The target is the head-closure protein from unclassified Caudoviricetes.

Target sequence: MASKIIVFTGAVAAKDFISPRLPSFATRGIVSQTFFSDEAMKTAVYPTAGTVTYTGSEDGFNYGSLDDSAVDPKTGNYKRASWQLGAIAYIKATMAGITGATHFRIVIAVSD

Starting nanobody, numbered sequentially along the chain: QVQLQESGGGLVQPGGSLRLSCAASGFTFSDYAMSWVRQAPGEGREWVSYIFQPGDEKYYADSVKGRFTIARDNVKNTLYLLMDSLKSDDTAVYYCARPKSRKYYYIDDFDNFVWGQGTQVTVSS

In silico complex, binder last:
């Protein structure tokens, strides 16, 4: 059994967050996202608006939808999506229009 | 300035339990995620467990899931690892670790961490 965990954190921003190349064993993925009102990420909040969209790529250039790709930040501080990754080598999180939070944490766990 | 001091290691029989502690000083403990990493004799370091600042999310290596529990006390500035159902292949030096930054990282990219001195755990009959 093998696994790898990728953490993205920072100030909320309208931009893409792209994983390093995933290990070859990575055939399943789970994502968790949490938003905060502070830089130290101690006070979790629900955003009032915005989206995070997850896509995958085999080559790092052409990105398409993952199964269960929609994660609505307004519905929880901790939200899971489950993915079958197949030949996906990169995962991209696209964050847009987040309001009511200043900072975020996205955790992507991949496994066989 | 940053200091991480592990304790609670020792000799234990298979199936036994231990609680490791890590006393943190020289930084605002509650501002940082924390990690346990172990190194068995003659092997590379292996990430064991990870806990985020409020204690809201916890992650475990597959080799310890269901047996080990990570916890933190942000009032006492202390990180814990509760180890149950210990096996001989859990024998290792266990290190407390803190990320150098709160930014992007793999949790097993060990160059991006500040380390304690370690505590020895030996599981043997």
């Amino acid at each position: 059994m093998a696994s790898k965990i990728i953490v993205f954190t920072g100030a909320v921003a309208a931009k893409d967050f792209i994983s390093p190349r995933l290990p070859s064993f990575a055939t399943r993925g789970i994502v968790s996202q949490t938003f905060f009102s502070d830089e130290a990420m101690k006070t979790a909040v629900y955003p009032t608006a915005g989206t995070v969209t997850y896509t995958g790529s085999e080559d790092g250039f052409n990105y398409g939808s993952l199964d269960d790709s929609a994660v609505d930040p307004k519905t929880g501080n901790y939200k899971r999506a489950s993915w079958q990754l197949g030949a996906i080598a990169y995962i991209k999180a696209t964050m847009a229009g987040i309001t009511g939070a200043t900072h975020f944490r996205i955790v992507i766990a991949v496994s066989d | 300035q940053v200091q991480l001091q592990e304790s609670g290691g020792g000799l234990v029989q298979p199936g036994g339990s231990l609680r490791l502690s890590c006393a943190a000083s020289g930084f605002t403990f509650s501002d940082y995620a924390m990690s346990w990493v172990r190194q068995a004799p003659g092997e590379g370091r292996e990430w064991v467990s990870y806990i985020f600042q409020p204690g809201d999310e916890k992650y475990y290596a597959d080799s310890v899931k269901g047996r080990f529990t990570i916890a933190r006390d942000n009032v006492k500035n202390t990180l814990y690892l509760l180890m149950d159902s210990l096996k001989s292949d859990d024998t290792a030096v266990y290190y407390c670790a803190r990320p150098k930054s709160r930014k992007y990282y793999y949790i097993d990219d060990f160059d991006n961490f500040v380390w304690g001195q370690g505590t020895q755990v030996t599981v043997s009959s």

All structures and binding changes described here are computed predictions, not experimental observations.

The first variant changes the binder's Y to F at position 59, I to R at position 107 and D to S at position 108, and is predicted to weaken binding greatly. In the starting design, Y59 of CDR2 and I107 of CDR3 both rest on target I5, while binder D108 forms a salt bridge with target K4. The variant cannot be placed reliably, but a charge beside a hydrophobic patch and a missing salt bridge are both plausible costs.

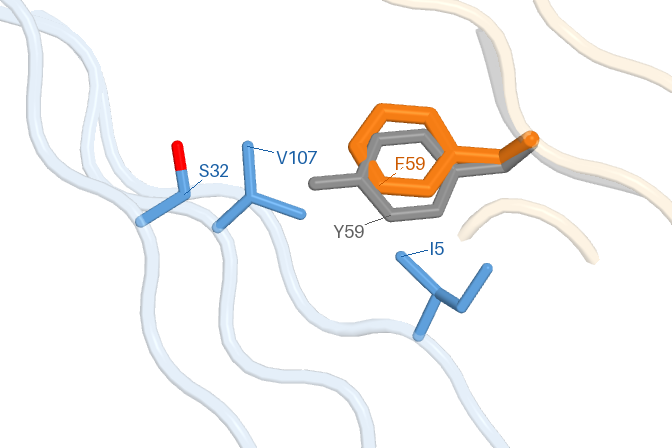
Y to F at position 59, overlaid on the earlier pose near target I5, S32 and V107, with the old side chain gray, the new one orange and target residues blue. Here and below, any dashes link polar atoms that lie close in one sampled model; the text counts only contacts that most of the models share.

Combining Q to M at position 53, K to L at position 103 and I to V at position 107 is also predicted to weaken binding sharply. Binder Q53 hydrogen bonds to the backbone of target A40, and K103 only grazes target T9. Methionine's side chain cannot replace that bond, though with no dependable structure the loss cannot be assigned to one mutation.

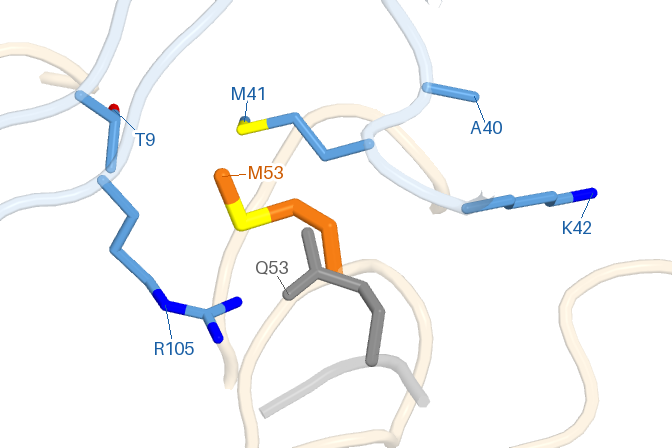
Q to M at position 53, near target A40, M41 and K42.

On its own, Q to W at position 53 is predicted to weaken binding. Where the tryptophan settles is uncertain. Its rigid bulk may fit poorly where the slimmer glutamine reaches the backbone of target A40.

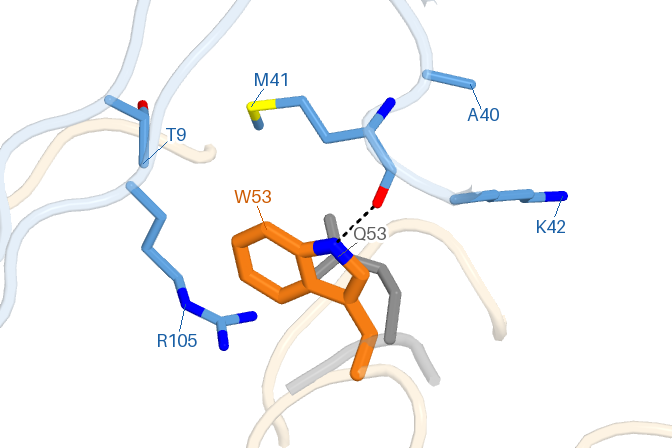
Q to W at position 53, near target A40, M41 and K42.

Changing R to N at position 102 in CDR3 leaves predicted binding about the same. Both residues hydrogen bond to target T9 through their own backbone, which probably explains why the side chain matters little. The starting design remains the running best.

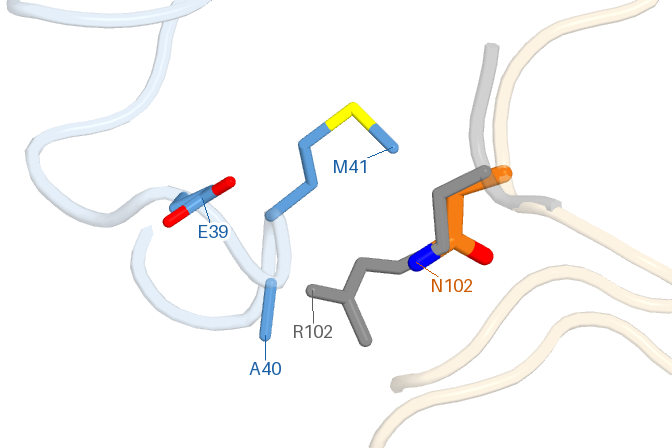
R to N at position 102, with target E39, A40 and M41.

Much weaker binding is predicted for F to Y at position 52, P to Q at position 54 and Y to W at position 59 together. Binder F52 lies against target V7, R105 and V107, and binder Y59 against target I5 and V107. Larger aromatics may crowd this surface, but the variant's position is too uncertain to tell.

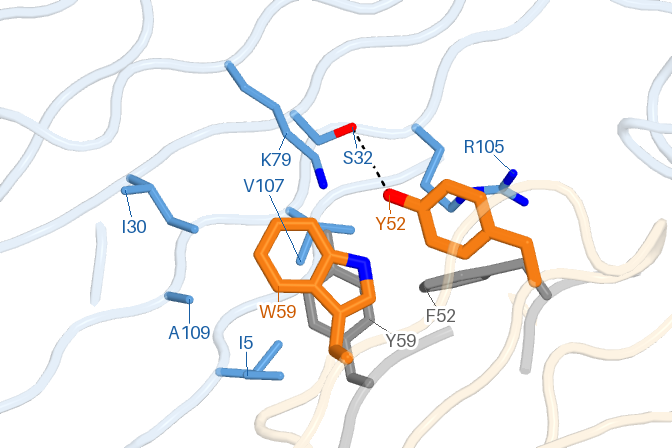
F to Y at position 52 and Y to W at position 59, with target I5, R105 and V107.

The single mutation E to N at position 57 is predicted to weaken binding. This CDR2 glutamate forms a salt bridge with target R105, hydrogen bonds to target S32 and touches target Y78. The shorter, neutral asparagine scarcely reaches any of them, suggesting that length, charge or both matter here.

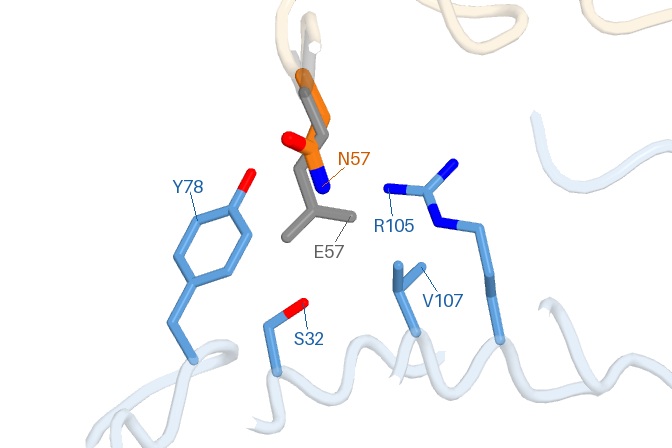
E to N at position 57, with target S32, Y78 and R105.

Y to K at position 59 likewise weakens predicted binding. Tyrosine covers target I5 and V107, and no reliable arrangement emerges with lysine. A flexible, charged side chain is probably a poor substitute for a ring on this hydrophobic patch.

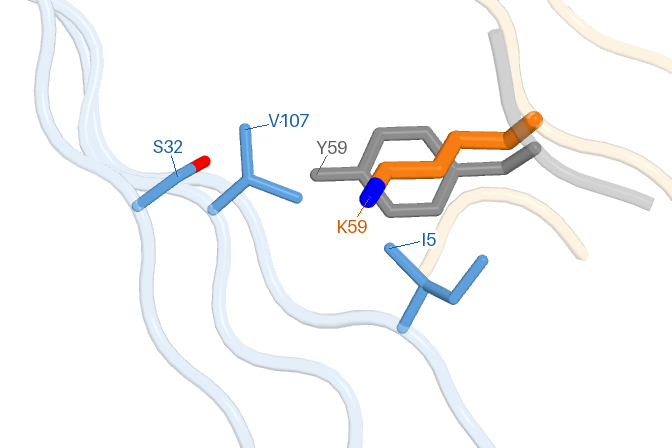
Y to K at position 59, with target I5, S32 and V107.

With K to N at position 103, I to L at position 107 and N to R at position 112, predicted binding is essentially unchanged. Binder N103 gains a hydrogen bond to target T9, L107 keeps the backbone pairing and packing with target I5, and position 112 makes no lasting contact either way. Leucine appears tolerable here, but none of these mutations is carried forward.

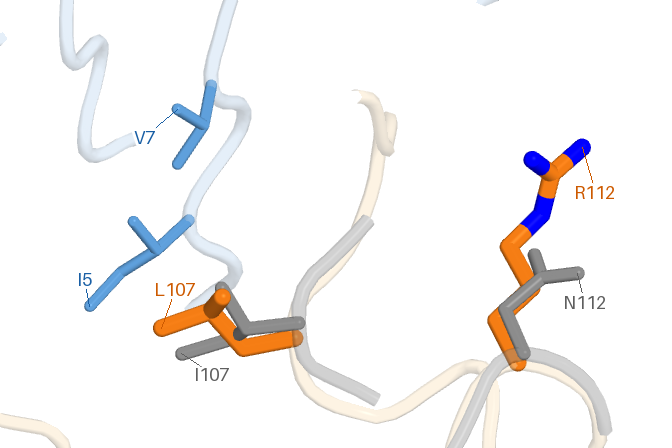
I to L at position 107 and N to R at position 112, with target I5 and V7.

A variant with D to E at position 31, K to D at position 103 and D to K at position 108 is predicted to weaken binding severely. Binder D31 and D108 originally form salt bridges with target K42 and K4, respectively. The new contacts are unresolved, but lysine at 108 could turn an attraction into a repulsion.

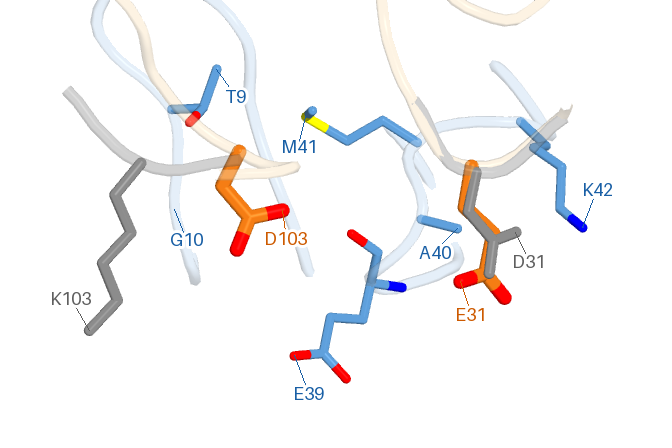
K to D at position 103 and D to E at position 31, overlaid on the earlier pose near target T9, A40 and K42.

Mutating D to L at position 56, Y to R at position 104 and Y to R at position 106 greatly weakens predicted binding, and gives no trustworthy pose. Binder D56 pairs with target R105, while the tyrosines cover target K4, I6, F8 and P20. Removing the acid and putting charges on a largely nonpolar surface could each contribute.

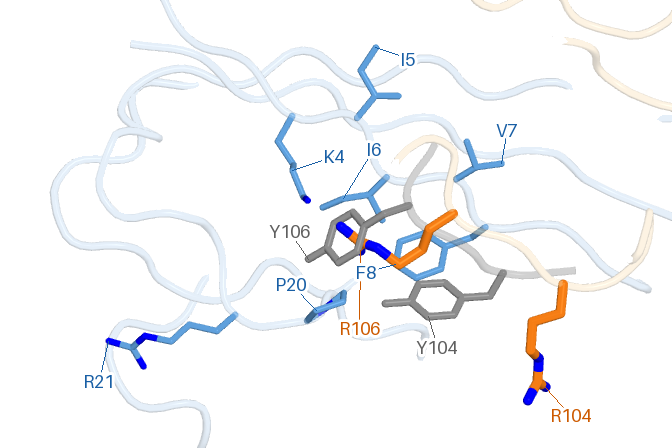
Y to R at positions 104 and 106, overlaid on the earlier pose near target K4, I6, F8 and P20.

K to T at position 103, Y to F at position 104 and D to K at position 108 are together predicted to weaken binding substantially. Phenylalanine could in principle preserve the packing on target F8 and P20, so suspicion falls again on the charge reversal opposite target K4. That mutation is not isolated, however, and the bound arrangement is unclear.

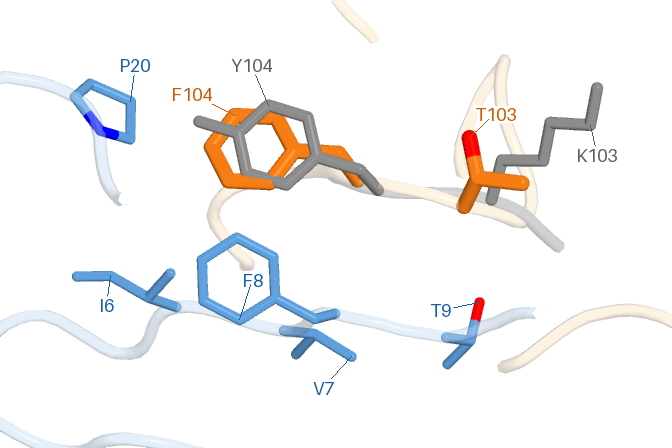
Y to F at position 104 and K to T at position 103, with target F8, T9 and P20.

The combination of S to D at position 30, Q to M at position 53 and E to Y at position 57 is predicted to weaken binding markedly. Binder S30 only brushes target K42, but the other mutations remove side chains that bond to target A40, S32 and R105. Those losses seem the likelier cause, although the variant has no well-defined placement.

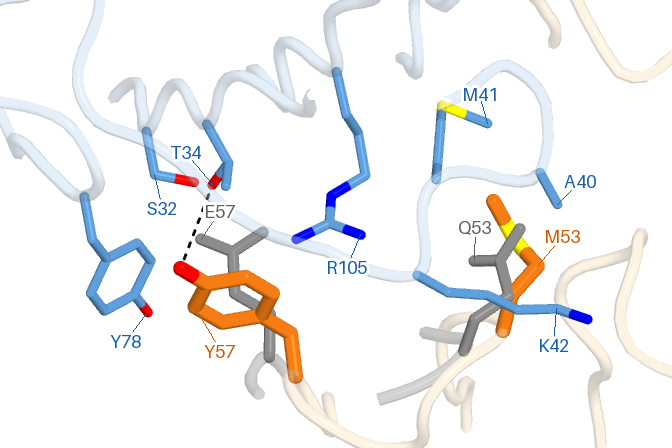
E to Y at position 57 and Q to M at position 53, with target S32, A40, Y78 and R105.

P to I at position 54 is predicted to strengthen binding greatly. The CDR2 proline makes only glancing contact with target M41, K42 and R105, whereas isoleucine packs against K42. Its branched hydrocarbon probably suits the nonpolar stem of that lysine, and removing proline may also let the loop adjust. This variant becomes the running best.

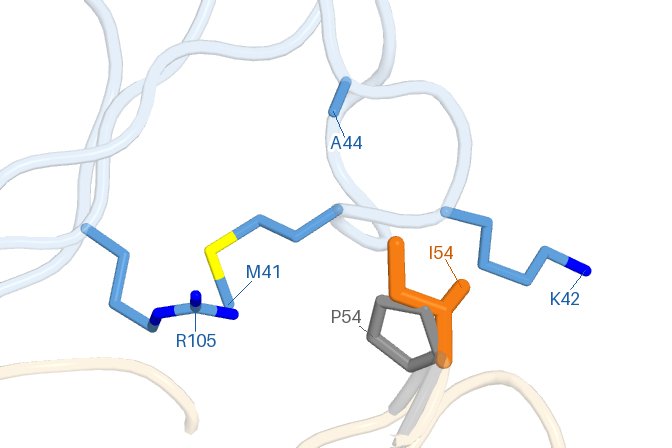
P to I at position 54, with target M41, K42, A44 and R105.

Adding D to N at position 31, S to D at position 101 and Y to F at position 105 strengthens predicted binding further. Binder N31 stays against target A40 and replaces the salt bridge to target K42 with a hydrogen bond. Binder F105 keeps the tyrosine's packing and backbone pairing with target V7, while position 101 has no stable contact before or after. Nearby, backbone bonding to target T9 shifts from binder R102 to K103. Phenylalanine may suit the nonpolar valine better, or CDR3 may sit more favorably, but no single mutation can be credited. All three join I54 in the running best.

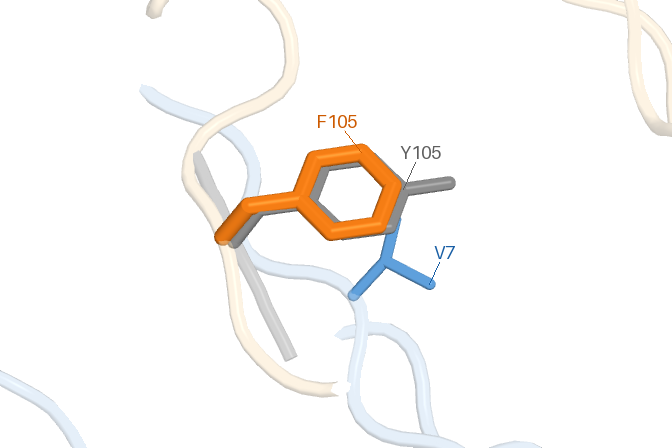
Y to F at position 105, beside target V7.

F to D at position 52, I to W at position 54 and F to Y at position 105 are predicted to weaken binding drastically against this running best. The variant has no reliable pose. Aspartate removes the ring that lies on target V7, R105 and V107, and tryptophan may be too large beside target K42.

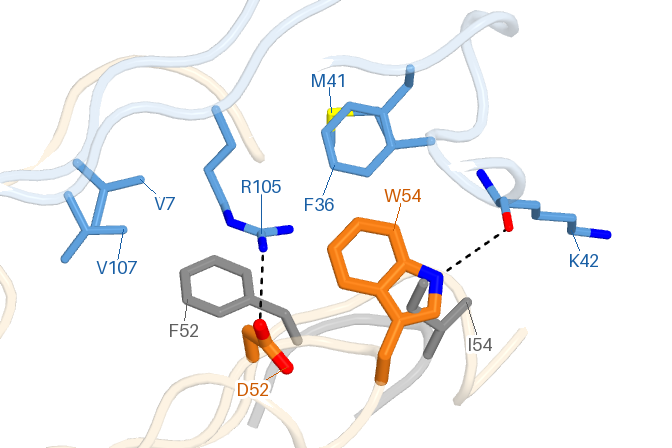
I to W at position 54 and F to D at position 52, with target V7, K42, R105 and V107.

Reverting I to P at position 54, along with K to N at position 103 and I to L at position 107, greatly weakens predicted binding. Proline touches target M41 instead of K42, and binder S30 and N31 lose their hydrogen bonds to that lysine. Binder N103 and L107 still touch target T9 and I5 but lose their backbone pairing, and a new salt bridge from binder R102 to target E39 does not compensate. Since both CDR3 mutations were tolerated in an earlier variant, the proline is the leading suspect.

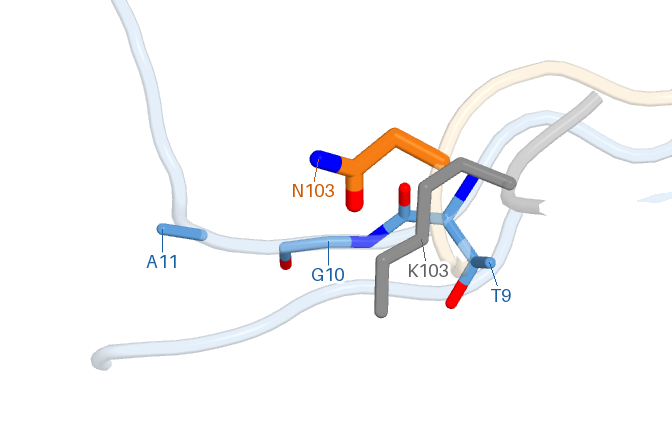
K to N at position 103, with target T9, G10 and A11.

Binding is predicted to weaken sharply with I to Q at position 54, K to H at position 103 and Y to I at position 104. Binder Q54 still packs against target K42 and adds a bond to the backbone of target A40, while H103 keeps the backbone pairing with target T9. Binder I104 retains target F8 but trades F17 for P20. These local contacts do not readily explain the loss. It may instead involve CDR1, where S30 and N31 again lose their bonds to target K42.

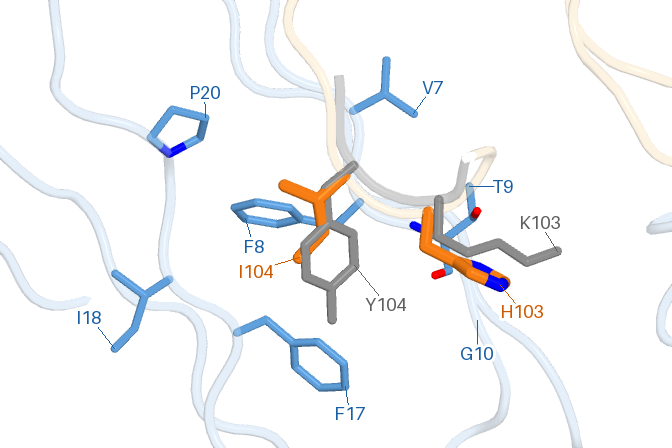
Y to I at position 104 and K to H at position 103, with target F8, T9, F17 and P20.

Y to E at position 106 alone is predicted to weaken binding greatly. The tyrosine spans target K4, I6, P20 and P23 and hydrogen bonds to the backbone of target R21. Glutamate gains a salt bridge with K4 but gives up the other partners, and binder Y104 also loses contact with target F17. Broad aromatic packing appears to be worth much more here than an extra charge pair.

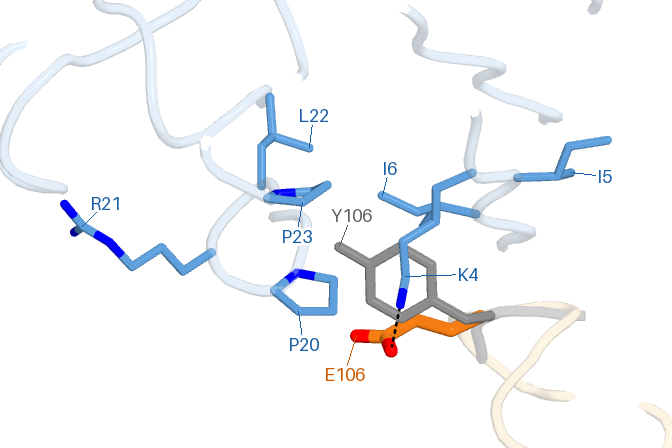
Y to E at position 106, with target K4, I6, P20, R21 and P23.

For S to Y at position 30, the prediction is much weaker binding. Tyrosine keeps the serine's hydrogen bond to target K42 and adds packing there. However, binder N31 loses its own bond to that lysine, and binder Q53 loses its contacts with target A40 and M41. The larger residue seems to gain contact at its neighbors' expense.

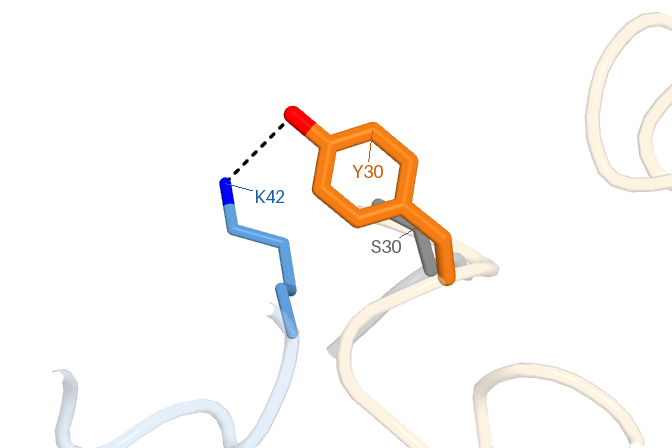
S to Y at position 30, beside target K42.

The best design overall carries D to N at position 31, P to I at position 54, S to D at position 101 and Y to F at position 105. It has a confidently modelled interface and is predicted to bind much more strongly than the starting nanobody.

Final sequence: QVQLQESGGGLVQPGGSLRLSCAASGFTFSNYAMSWVRQAPGEGREWVSYIFQIGDEKYYADSVKGRFTIARDNVKNTLYLLMDSLKSDDTAVYYCARPKDRKYFYIDDFDNFVWGQGTQVTVSS

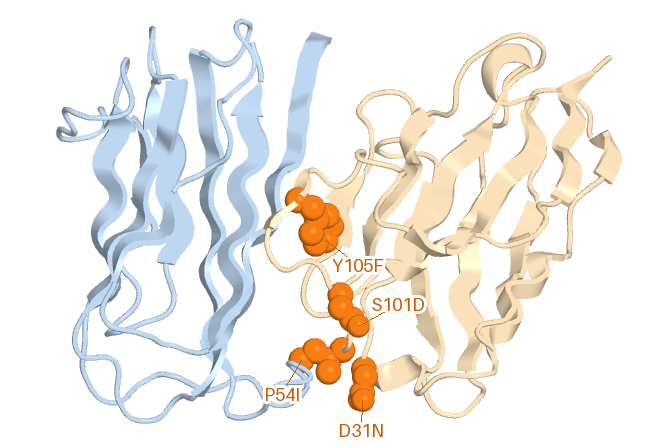
The final complex, with the target pale blue, the binder pale orange and the side chains that differ from the start as orange spheres.

The predictions favor a binder whose CDR3 pairs its backbone at positions 103, 105 and 107 with target T9, V7 and I5. Along this stretch, they favor aromatics at 104 and 105, an aliphatic residue at 107 and an acid at 108 facing target K4, though that evidence comes from combined mutations. Tyrosine at 106 has direct support. In CDR2, the preferred pattern is aromatics at 52 and 59 over the target's hydrophobic strands, acids at 56 and 57 facing target R105, and glutamine at 53 reaching the backbone of target A40. Isoleucine at 54, against target K42, gives the clearest predicted gain, and small polar residues at binder positions 30 and 31 bond to the same lysine. The predictions argue against charges on the hydrophobic contacts, removal of the acids facing target K4 and R105, and bulky rings at binder positions 30 and 53.